Redesigning a small helical binder against a Prevotella DUF5675 domain

The target is a DUF5675 domain-containing protein from the bacterium Prevotella; the sequence used may be only one domain of it. The binder is a minibinder of 87 residues, built from helices joined by short loops.

Target sequence: MTKIILKRIAKKKDYTIGCLYVDSNFVCNTLEDTDRGLKDTDNVLYVKAHKIFGKTAIPVGTYKIELTYSPKFKRVLPLLTNVKGFSGIRIHQGNFPTDTDGCILVGMNTFKGGVFRSEEKLNKLMELLKDKKDIEIEIK
Starting binder sequence: GKELEEKYRELEREVERLFADVELTDNETEFAMLAAEMLFKGRKELRRLVRHIAKMDDEENLRVMRKFLERKGLAEEFREDLEAAEQ

Computed backbone of the complex, before any changes:
């Protein structure tokens, strides 16, 4: 079991900053949309009623990750499975919350509400995950 | 990979040349490299960054952005985006 921890450390009006760890080792920061207090134990209808499309971070909780090819990004990327009220949630590159509709962006939080060196940190993450068969992320 | 590493080295060299007369902190250098990357992608991407840091009222990085734009000869083109941050 490879365990990813995303610890959300700053929850702002329009974005959420986190720290990402793989097997307890810090890898990079994360950038997500607004954390609206959703949990993976919430009913899916509750999640849909309380999210704002393209502006809502996914519920806290634990998700299985599959490494699958993304036609949009033309590479293999992590895909979170069974995310209530959301579809197509990946970890991928980007700089601003508007670069995604609920996905998790990676990089270094060197400016307010964004990340830099996003492709670099994504490549580092993929290197750590590429040969793992059982990957789980806990978001907290 | 090798191409991405070369991109970051080139961005760093560009920032060092552009700001040769001042000493930037590590954070200022990283932000200037981001500005250079966005400009390389196009003025639309740089405008996204300018508007973003203005919206966030990121004073430190707004200061770096103003200097970057002045040294690139783009200050007039982005004046309205920067002035909107003062509202």
């Amino acid at each position: 079991m490879t365990k990813i921890i995303l610890k959300r450390i700053a929850k702002k009006k329009d974005y959420t900053i986190g720290c990402l760890y793989v097997d307890s080792n810090f890898v990079c920061n994360t950038l997500e949309d607004t954390d609206r207090g959703l949990k993976d134990t919430d009913n899916v209808l509750y999640v849909k009623a309380h999210k704002i499309f393209g502006k809502t971070a996914i519920p806290v909780g634990t998700y299985k990750i599959e490494l699958t090819y993304s036609p949009k990004f033309k590479r293999v990327l992590p895909l979170l499975t069974n995310v209530k009220g959301f579809s197509g949630i990946r970890i991928h590159q980007g700089n601003f919350p508007t670069d995604t509709d609920g996905c998790i962006l990676v990089g270094m939080n060197t400016f307010k509400g964004g990340v830099f060196r996003s492709e670099e940190k994504l490549n580092k993450l993929m290197e750590l995950l590429k040969d793992k068969k059982d990957i789980e992320i806990e978001i907290k | 990979g090798k191409e991405l590493e070369e991109k970051y080295r080139e961005l760093e060299r560009e920032v060092e040349r552009l700001f040769a007369d001042v000493e930037l902190t590590d954070n200022e250098t990283e932000f200037a490299m981001l500005a250079a990357e966005m400009l390389f992608k196009g003025r639309k991407e740089l405008r996204r960054l300018v508007r973003h840091i203005a919206k966030m009222d990121d004073e430190e990085n707004l200061r770096v952005m103003r200097k970057f734009l002045e040294r690139k000869g783009l200050a007039e083109e982005f004046r309205e985006d920067l002035e909107a941050a003062e509202q």

The site on the target is made mostly of loops. One runs through Asn95 and Phe96 into a short helix holding Asp99. Another runs from Thr110 through Phe111, Lys112 and Gly113 to Phe116 and Arg117, and leads into a helix carrying Glu119 and Glu120. Tyr15, on a strand, and neighboring Asp14 complete the surface. It therefore offers exposed aromatic rings, charges of both signs, and loop backbone open to hydrogen bonding.

In the starting design, the binder's helix 1 placed Leu4 and Tyr8 near the target's Glu119, Glu120, Phe116 and Arg117. Helix 2 supplied Glu30, Phe31, Met33, Leu34 and Met38, and helix 3 supplied Arg48, Leu49, His52, Lys55 and Met56. Asp58 and Asn61 followed. Nothing described here has been made or tested in a laboratory: the structures and the effects on binding are all computed. Each mutant was built on the current lead and replaced it only if it was predicted to bind better.

The first mutant combined F31W and E37M, both on helix 2. Phe31 lay against the target's Phe111, while Glu37 made only slight contact with Phe116. Predicted binding was sharply reduced, and the starting design remained the current lead. The mutant could not be placed on the target with confidence, so its new contacts cannot be read. Tryptophan's greater bulk may have been hard to fit beside Phe111, but E37M could also be to blame.

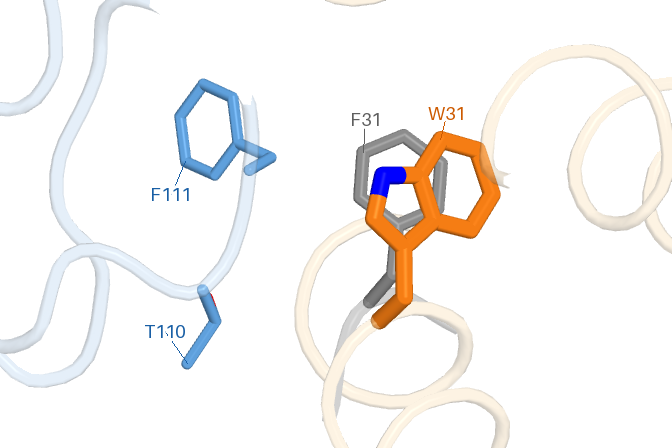
Close-up of F31W, with the old side chain in gray, the new one in orange and the target's Thr110 and Phe111 in blue. Dashes in these pictures mark polar contacts in a single prediction; some don't hold up in repeat predictions, and the text doesn't count them.

The next mutant carried M56Q, at the end of helix 3, and D57G, in the loop after it. Met56 rested on the target's Tyr15 and Lys112; Asp57 only grazed Lys112. Computed binding went up, and this double mutant became the current lead. Gln56 kept both of Met56's neighbors, and Gly57 still grazed Lys112. A polar side chain may suit the polar groups of Tyr15 and Lys112 better than methionine did, though the two mutations were not separated.

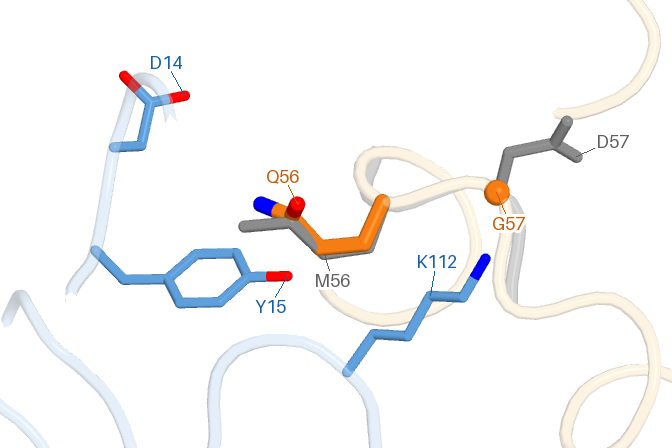
Close-up of M56Q and D57G beside the target's Asp14, Tyr15 and Lys112.

E37D and R48L came next. Glu37 was still a marginal neighbor of Phe116. Arg48, on helix 3, lay against Phe96, hydrogen-bonded to Thr98 and formed a salt bridge with Asp99. The mutant was a much poorer predicted binder, and the lead stood. Asp37 touched Phe116 as lightly as before, but Leu48 had no steady contact with the target. Leucine has no charge to offer Asp99, which probably contributed to the loss.

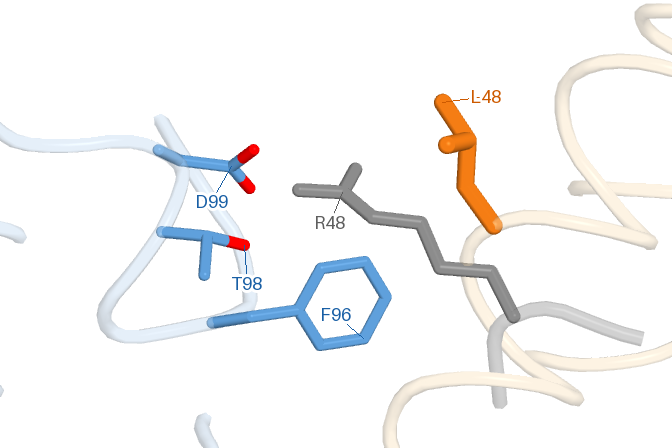
Close-up of R48L with the target's Phe96, Thr98 and Asp99.

E37K was then paired with D58Q. Asp58, in the loop before helix 4, lay against Lys112 and hydrogen-bonded to that residue's backbone. Predicted affinity decreased greatly, so the lead was kept. No reliable placement emerged for the mutant. Both mutations remove a negative charge, one near Arg117 and one beside Lys112, which may have weakened attraction to this basic stretch.

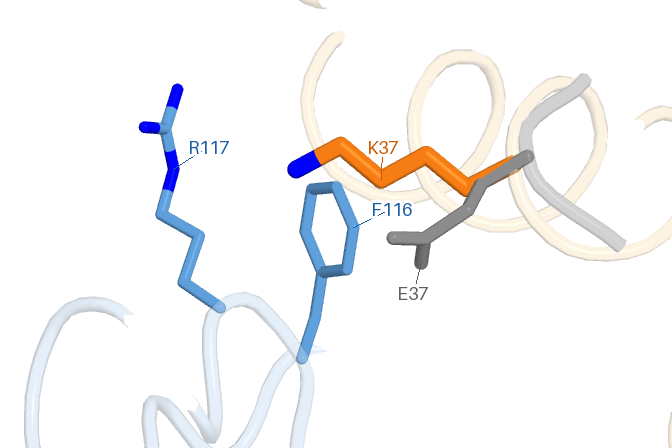
Close-up of E37K, laid onto the earlier design's pose, near the target's Phe116 and Arg117.

M38Y and H52P followed. Met38, on helix 2, sat against Asn95 and Phe96. His52, in the middle of helix 3, was surrounded by Phe96, Phe111 and Gly113, and hydrogen-bonded to the backbone of Lys112 and Gly113. There was a large predicted loss, and the mutant was dropped. Its position on the target could not be modelled with confidence. Proline disrupts helices, so H52P is a likely contributor, although M38Y was never examined alone.

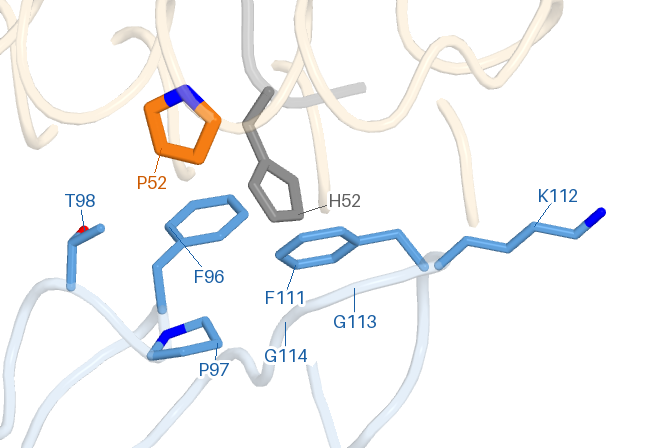
Close-up of H52P with the surrounding target residues, including Phe96, Phe111, Lys112 and Gly113.

Two adjacent residues on helix 2 changed in the next mutant, E30Y and F31I. Glu30 touched Phe116 and formed a salt bridge with Arg117; Phe31 lay against Thr110 and Phe111. Computed binding went down steeply, leaving the lead in place. Again there was no trustworthy pose to interpret. Tyrosine cannot replace glutamate's charge opposite Arg117, and isoleucine lacks an aromatic ring, so either change could have hurt.

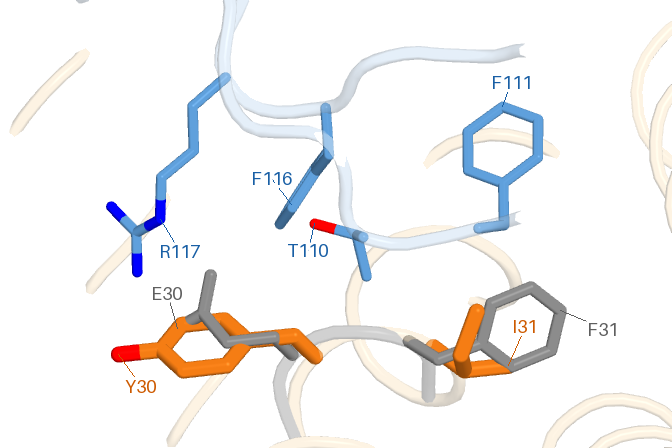
Close-up of E30Y and F31I, laid onto the earlier design's pose, with the target's Thr110, Phe111, Phe116 and Arg117.

Y8H and R48K were tried together. Tyr8, on helix 1, contacted Phe116, Arg117 and Glu120, while Arg48 made the contacts with Phe96, Thr98 and Asp99 already described. The double mutant was a far poorer predicted binder and was not carried forward. His8 kept only faint contact with Arg117 and Glu120. Lys48 held on to Phe96 and the salt bridge with Asp99 but lost the hydrogen bond to Thr98. The smaller ring at position 8 may have covered Phe116 less well.

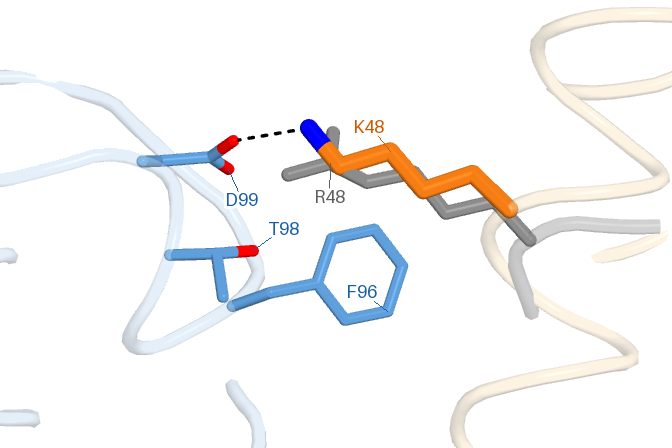
Close-up of R48K with the target's Phe96, Thr98 and Asp99.

Y8H returned, this time with H52M. The residues being replaced, Tyr8 and His52, had the same neighbors as before. Predicted binding was greatly reduced, and the lead did not change. His8 now touched only Arg117. Met52 stayed against Phe96, Phe111 and Gly113 but gave up the hydrogen bonds to the loop backbone. Methionine fills space there without histidine's polar groups, a plausible part of the loss.

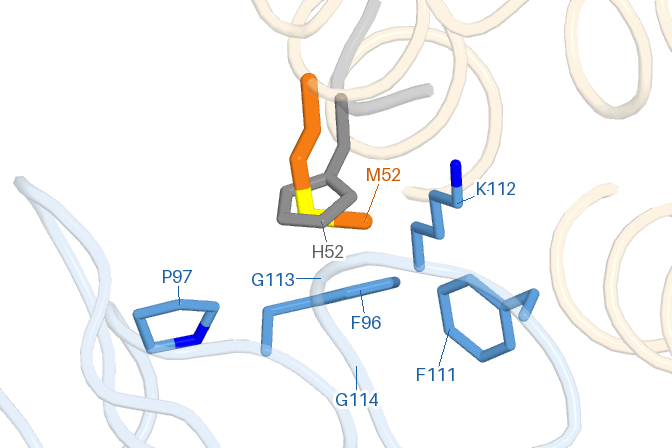
Close-up of H52M with the target's Phe96, Pro97, Phe111, Lys112, Gly113 and Gly114.

The next mutant joined F31V to E37K. Phe31 was in contact with Thr110 and Phe111, and Glu37 lightly with Phe116. Predicted affinity decreased by a large margin, and the mutant was set aside. It had no dependable pose. Valine is smaller than phenylalanine and not aromatic, so it probably covers Phe111 less fully, but E37K had already appeared in another poor mutant.

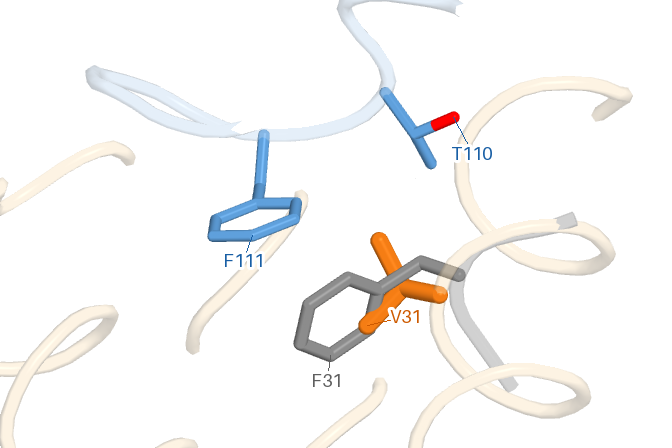
Close-up of F31V, laid onto the earlier design's pose, with the target's Thr110 and Phe111.

Y8W was combined with Q56E. Tyr8 touched Phe116, Arg117 and Glu120; Gln56 touched Tyr15 and Lys112. This, too, brought a large predicted loss, and the lead was retained. Trp8 still covered Phe116 and Arg117 and even hydrogen-bonded to Glu120, while Glu56 kept Lys112 but lost Tyr15. The contacts do not account for so large a drop.

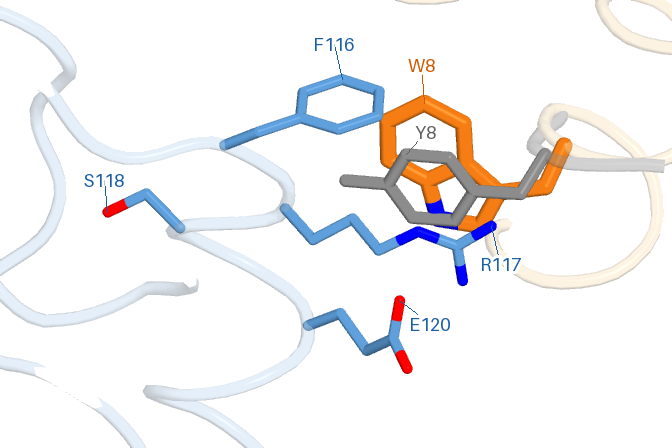
Close-up of Y8W with the target's Phe116, Arg117, Ser118 and Glu120.

G1S and L34A formed the next pair. Gly1, at the start of the chain, only skimmed Asn123. Leu34, on helix 2, rested against Phe111 and Phe116. Predicted binding was improved, and this mutant became the current lead. Ser1 had no steady contact, and Ala34 kept Phe116 but not Phe111, while the unchanged Glu37 now sat more firmly against Phe116. The smaller alanine may have allowed a closer fit there, though G1S cannot be excluded as the source of the gain.

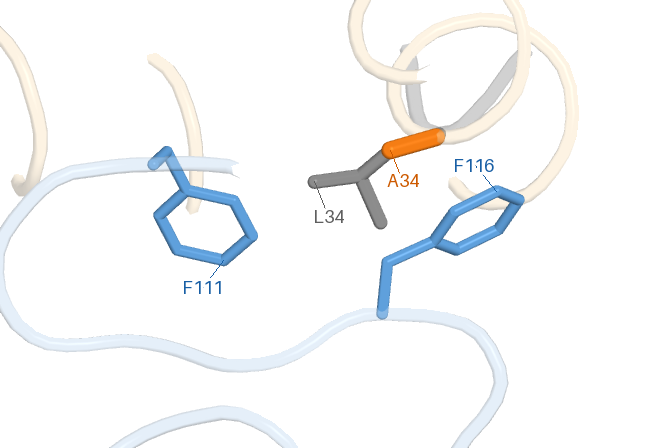
Close-up of L34A with the target's Phe111 and Phe116.

K55R and D58E were introduced into this new lead. Lys55, on helix 3, was now only marginally close to Asp14, whereas Asp58 still contacted Lys112 and hydrogen-bonded to its backbone. Computed binding went down markedly, so neither mutation was kept. Arg55 had no steady contact. Glu58 retained both of Asp58's interactions, but Phe31 lost Thr110 and Gln56 lost Tyr15. Glutamate's extra length may have shifted the fit, though that is uncertain.

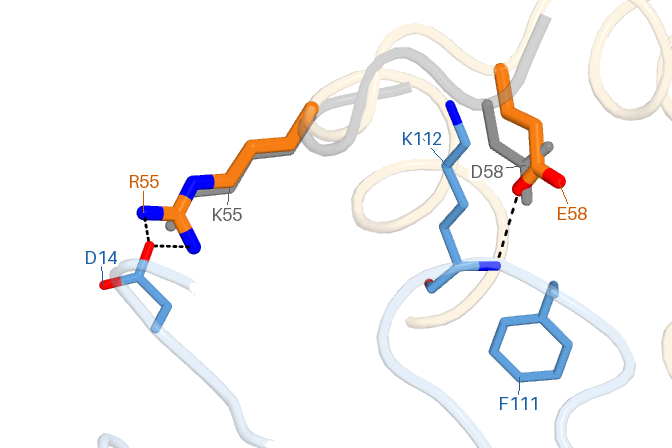
Close-up of K55R and D58E with the target's Asp14, Phe111 and Lys112.

Y8F and F31L were paired next. Tyr8 contacted Phe116, Arg117 and Glu120, and Phe31 contacted Thr110 and Phe111. The result was a much poorer predicted binder, and the lead stayed. Phe8 lost Glu120, Leu31 lost Thr110, and the hydrogen bonds made by Asp58 and Asn61 to the target's backbone disappeared. Y8F removes a hydroxyl and F31L an aromatic ring; either loss might matter.

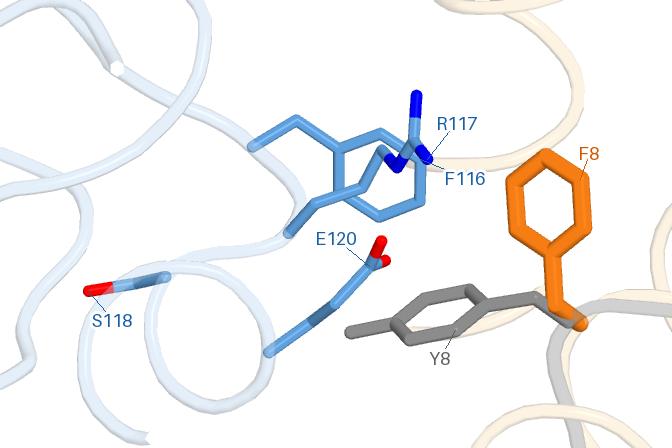
Close-up of Y8F with the target's Phe116, Arg117, Ser118 and Glu120.

R48K came back with K41L. Lys41, on helix 2, was only loosely near Asn95; Arg48 had its usual contacts with Phe96, Thr98 and Asp99. Predicted binding was essentially unchanged, so the lead was not replaced. Leu41 made no steady contact, and Lys48 kept Phe96 and the salt bridge while losing Thr98. Keeping the positive charge opposite Asp99 was probably enough here.

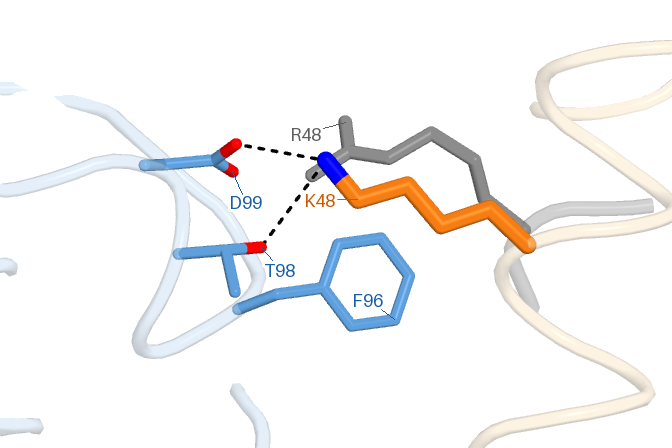
Close-up of R48K with the target's Phe96, Thr98 and Asp99.

R48D was then combined with N61T. Besides Arg48, this altered Asn61, on helix 4, which hydrogen-bonded to the backbone of Thr110. Predicted affinity decreased severely, and the mutant was rejected. Asp48 was left with slight contact to Phe96, and Thr61 touched Phe111 without the old hydrogen bond. An aspartate facing Asp99 should be repelled, a likely contributor.

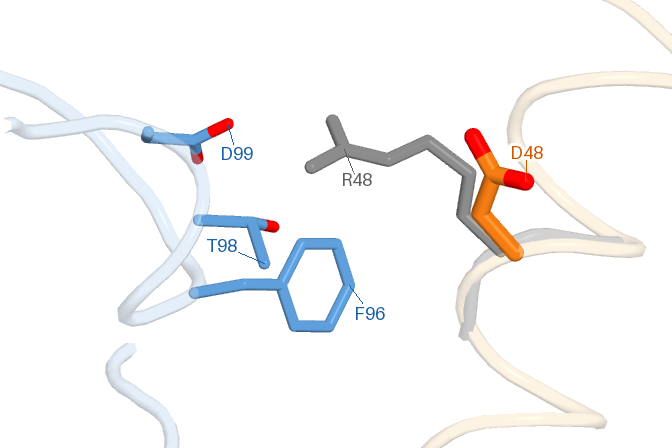
Close-up of R48D with the target's Phe96, Thr98 and Asp99.

The next mutant contained E37W and Q56K. Glu37 rested against Phe116, and Gln56 against Tyr15 and Lys112. Predicted binding was again greatly reduced, with the lead unchanged. The mutant had no reliable pose. Q56K sets a positive charge near Lys112, which may be unfavorable, but the bulky Trp37 is an equally possible cause.

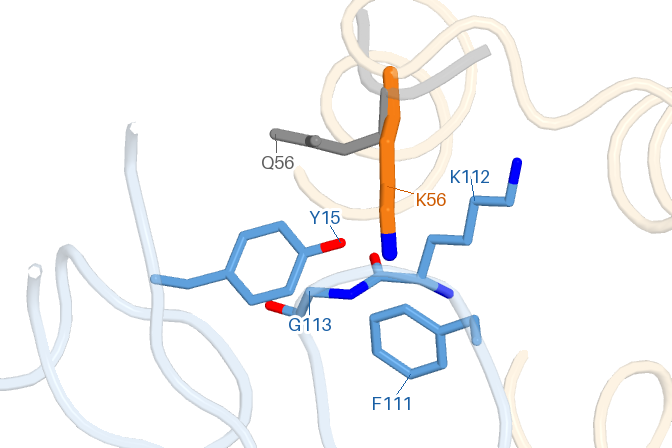
Close-up of Q56K, laid onto the earlier design's pose, with the target's Tyr15, Phe111, Lys112 and Gly113.

L4Y and H52F followed. Leu4, on helix 1, lay against Glu119, and His52 held its place among Phe96, Phe111 and Gly113 with hydrogen bonds to the loop backbone. There was a large predicted loss, and the lead survived. Tyr4 reached both Glu119 and Glu120, and Phe52 even added Pro97, but the hydrogen bonds from position 52 were gone, as was Glu30's salt bridge with Arg117. More contact with nonpolar groups evidently did not make up for those polar losses in the model.

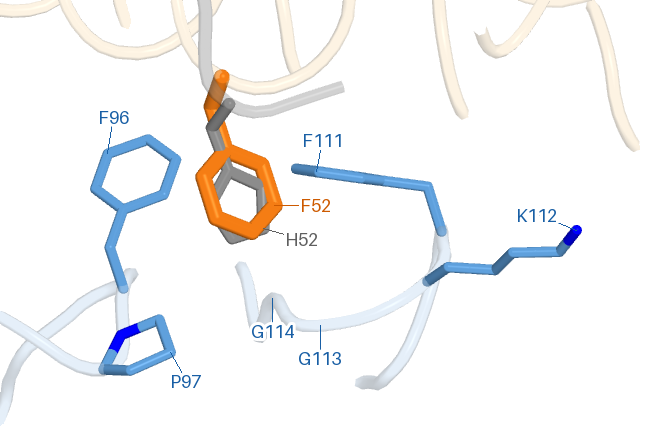
Close-up of H52F with the target's Phe96, Pro97, Phe111, Lys112, Gly113 and Gly114.

E30V and F31W were the last pair. Glu30 formed the salt bridge with Arg117, and Phe31 touched Thr110 and Phe111. Computed binding went down heavily, and the mutant was discarded. It could not be placed confidently. Valine has no charge for Arg117, and tryptophan is larger than the phenylalanine it replaced; the effects cannot be separated.

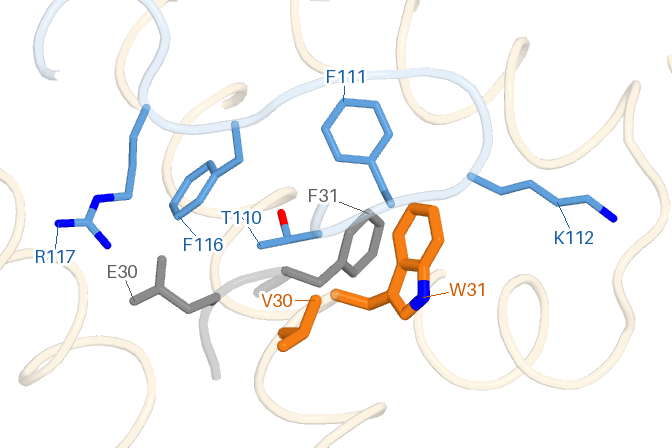
Close-up of E30V and F31W with the target's Thr110, Phe111, Lys112, Phe116 and Arg117.

The overall best was therefore the mutant that added G1S and L34A to M56Q and D57G. It is predicted to bind better than the starting design.

Final binder sequence: SKELEEKYRELEREVERLFADVELTDNETEFAMAAAEMLFKGRKELRRLVRHIAKQGDEENLRVMRKFLERKGLAEEFREDLEAAEQ

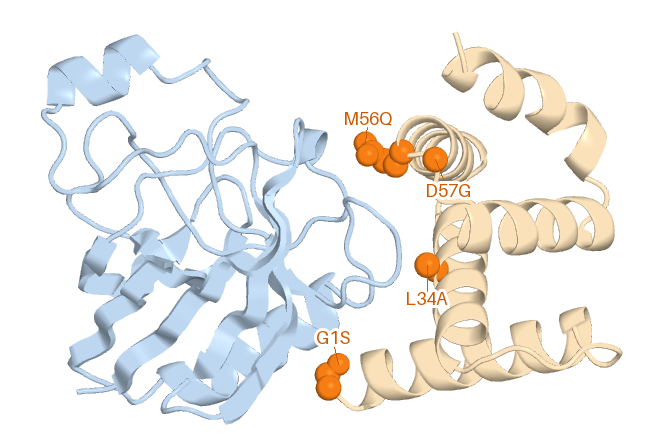
The whole final complex, with the target in pale blue, the binder in pale orange and the side chains that differ from the start as orange spheres.

Taken together, the predictions favor a binder that matches this site's mixture of rings, charges and open backbone. At position 52, they favor histidine, which sits among Phe96, Phe111 and Gly113 while hydrogen-bonding to the loop; methionine and phenylalanine kept the packing but not those bonds, and proline is best avoided in the helix. At position 48, they favor a positive charge facing Asp99. Arginine and lysine both appear workable, while mutants with leucine or aspartate fared badly.

Phenylalanine at position 31 is the safest choice against Thr110 and Phe111, since every mutant with tryptophan, isoleucine, valine or leucine there lost heavily, always alongside another mutation. The same caution applies to Tyr8, where histidine, tryptophan and phenylalanine all appeared in poor mutants, and to Glu30, whose negative charge suits Arg117. Keeping Asp58 near Lys112 and Asn61 near the Thr110 backbone is also favored, more tentatively.

Near Phe116, a small alanine at position 34 with glutamate at 37 belongs to the best predicted design, and replacements of Glu37 never accompanied a gain. At position 56, neutral, polar glutamine is preferred over the charged side chains tried, again with doubt because of their partners. The broader lesson is to judge a mutation by the interactions it gives up as well as by the surface it covers.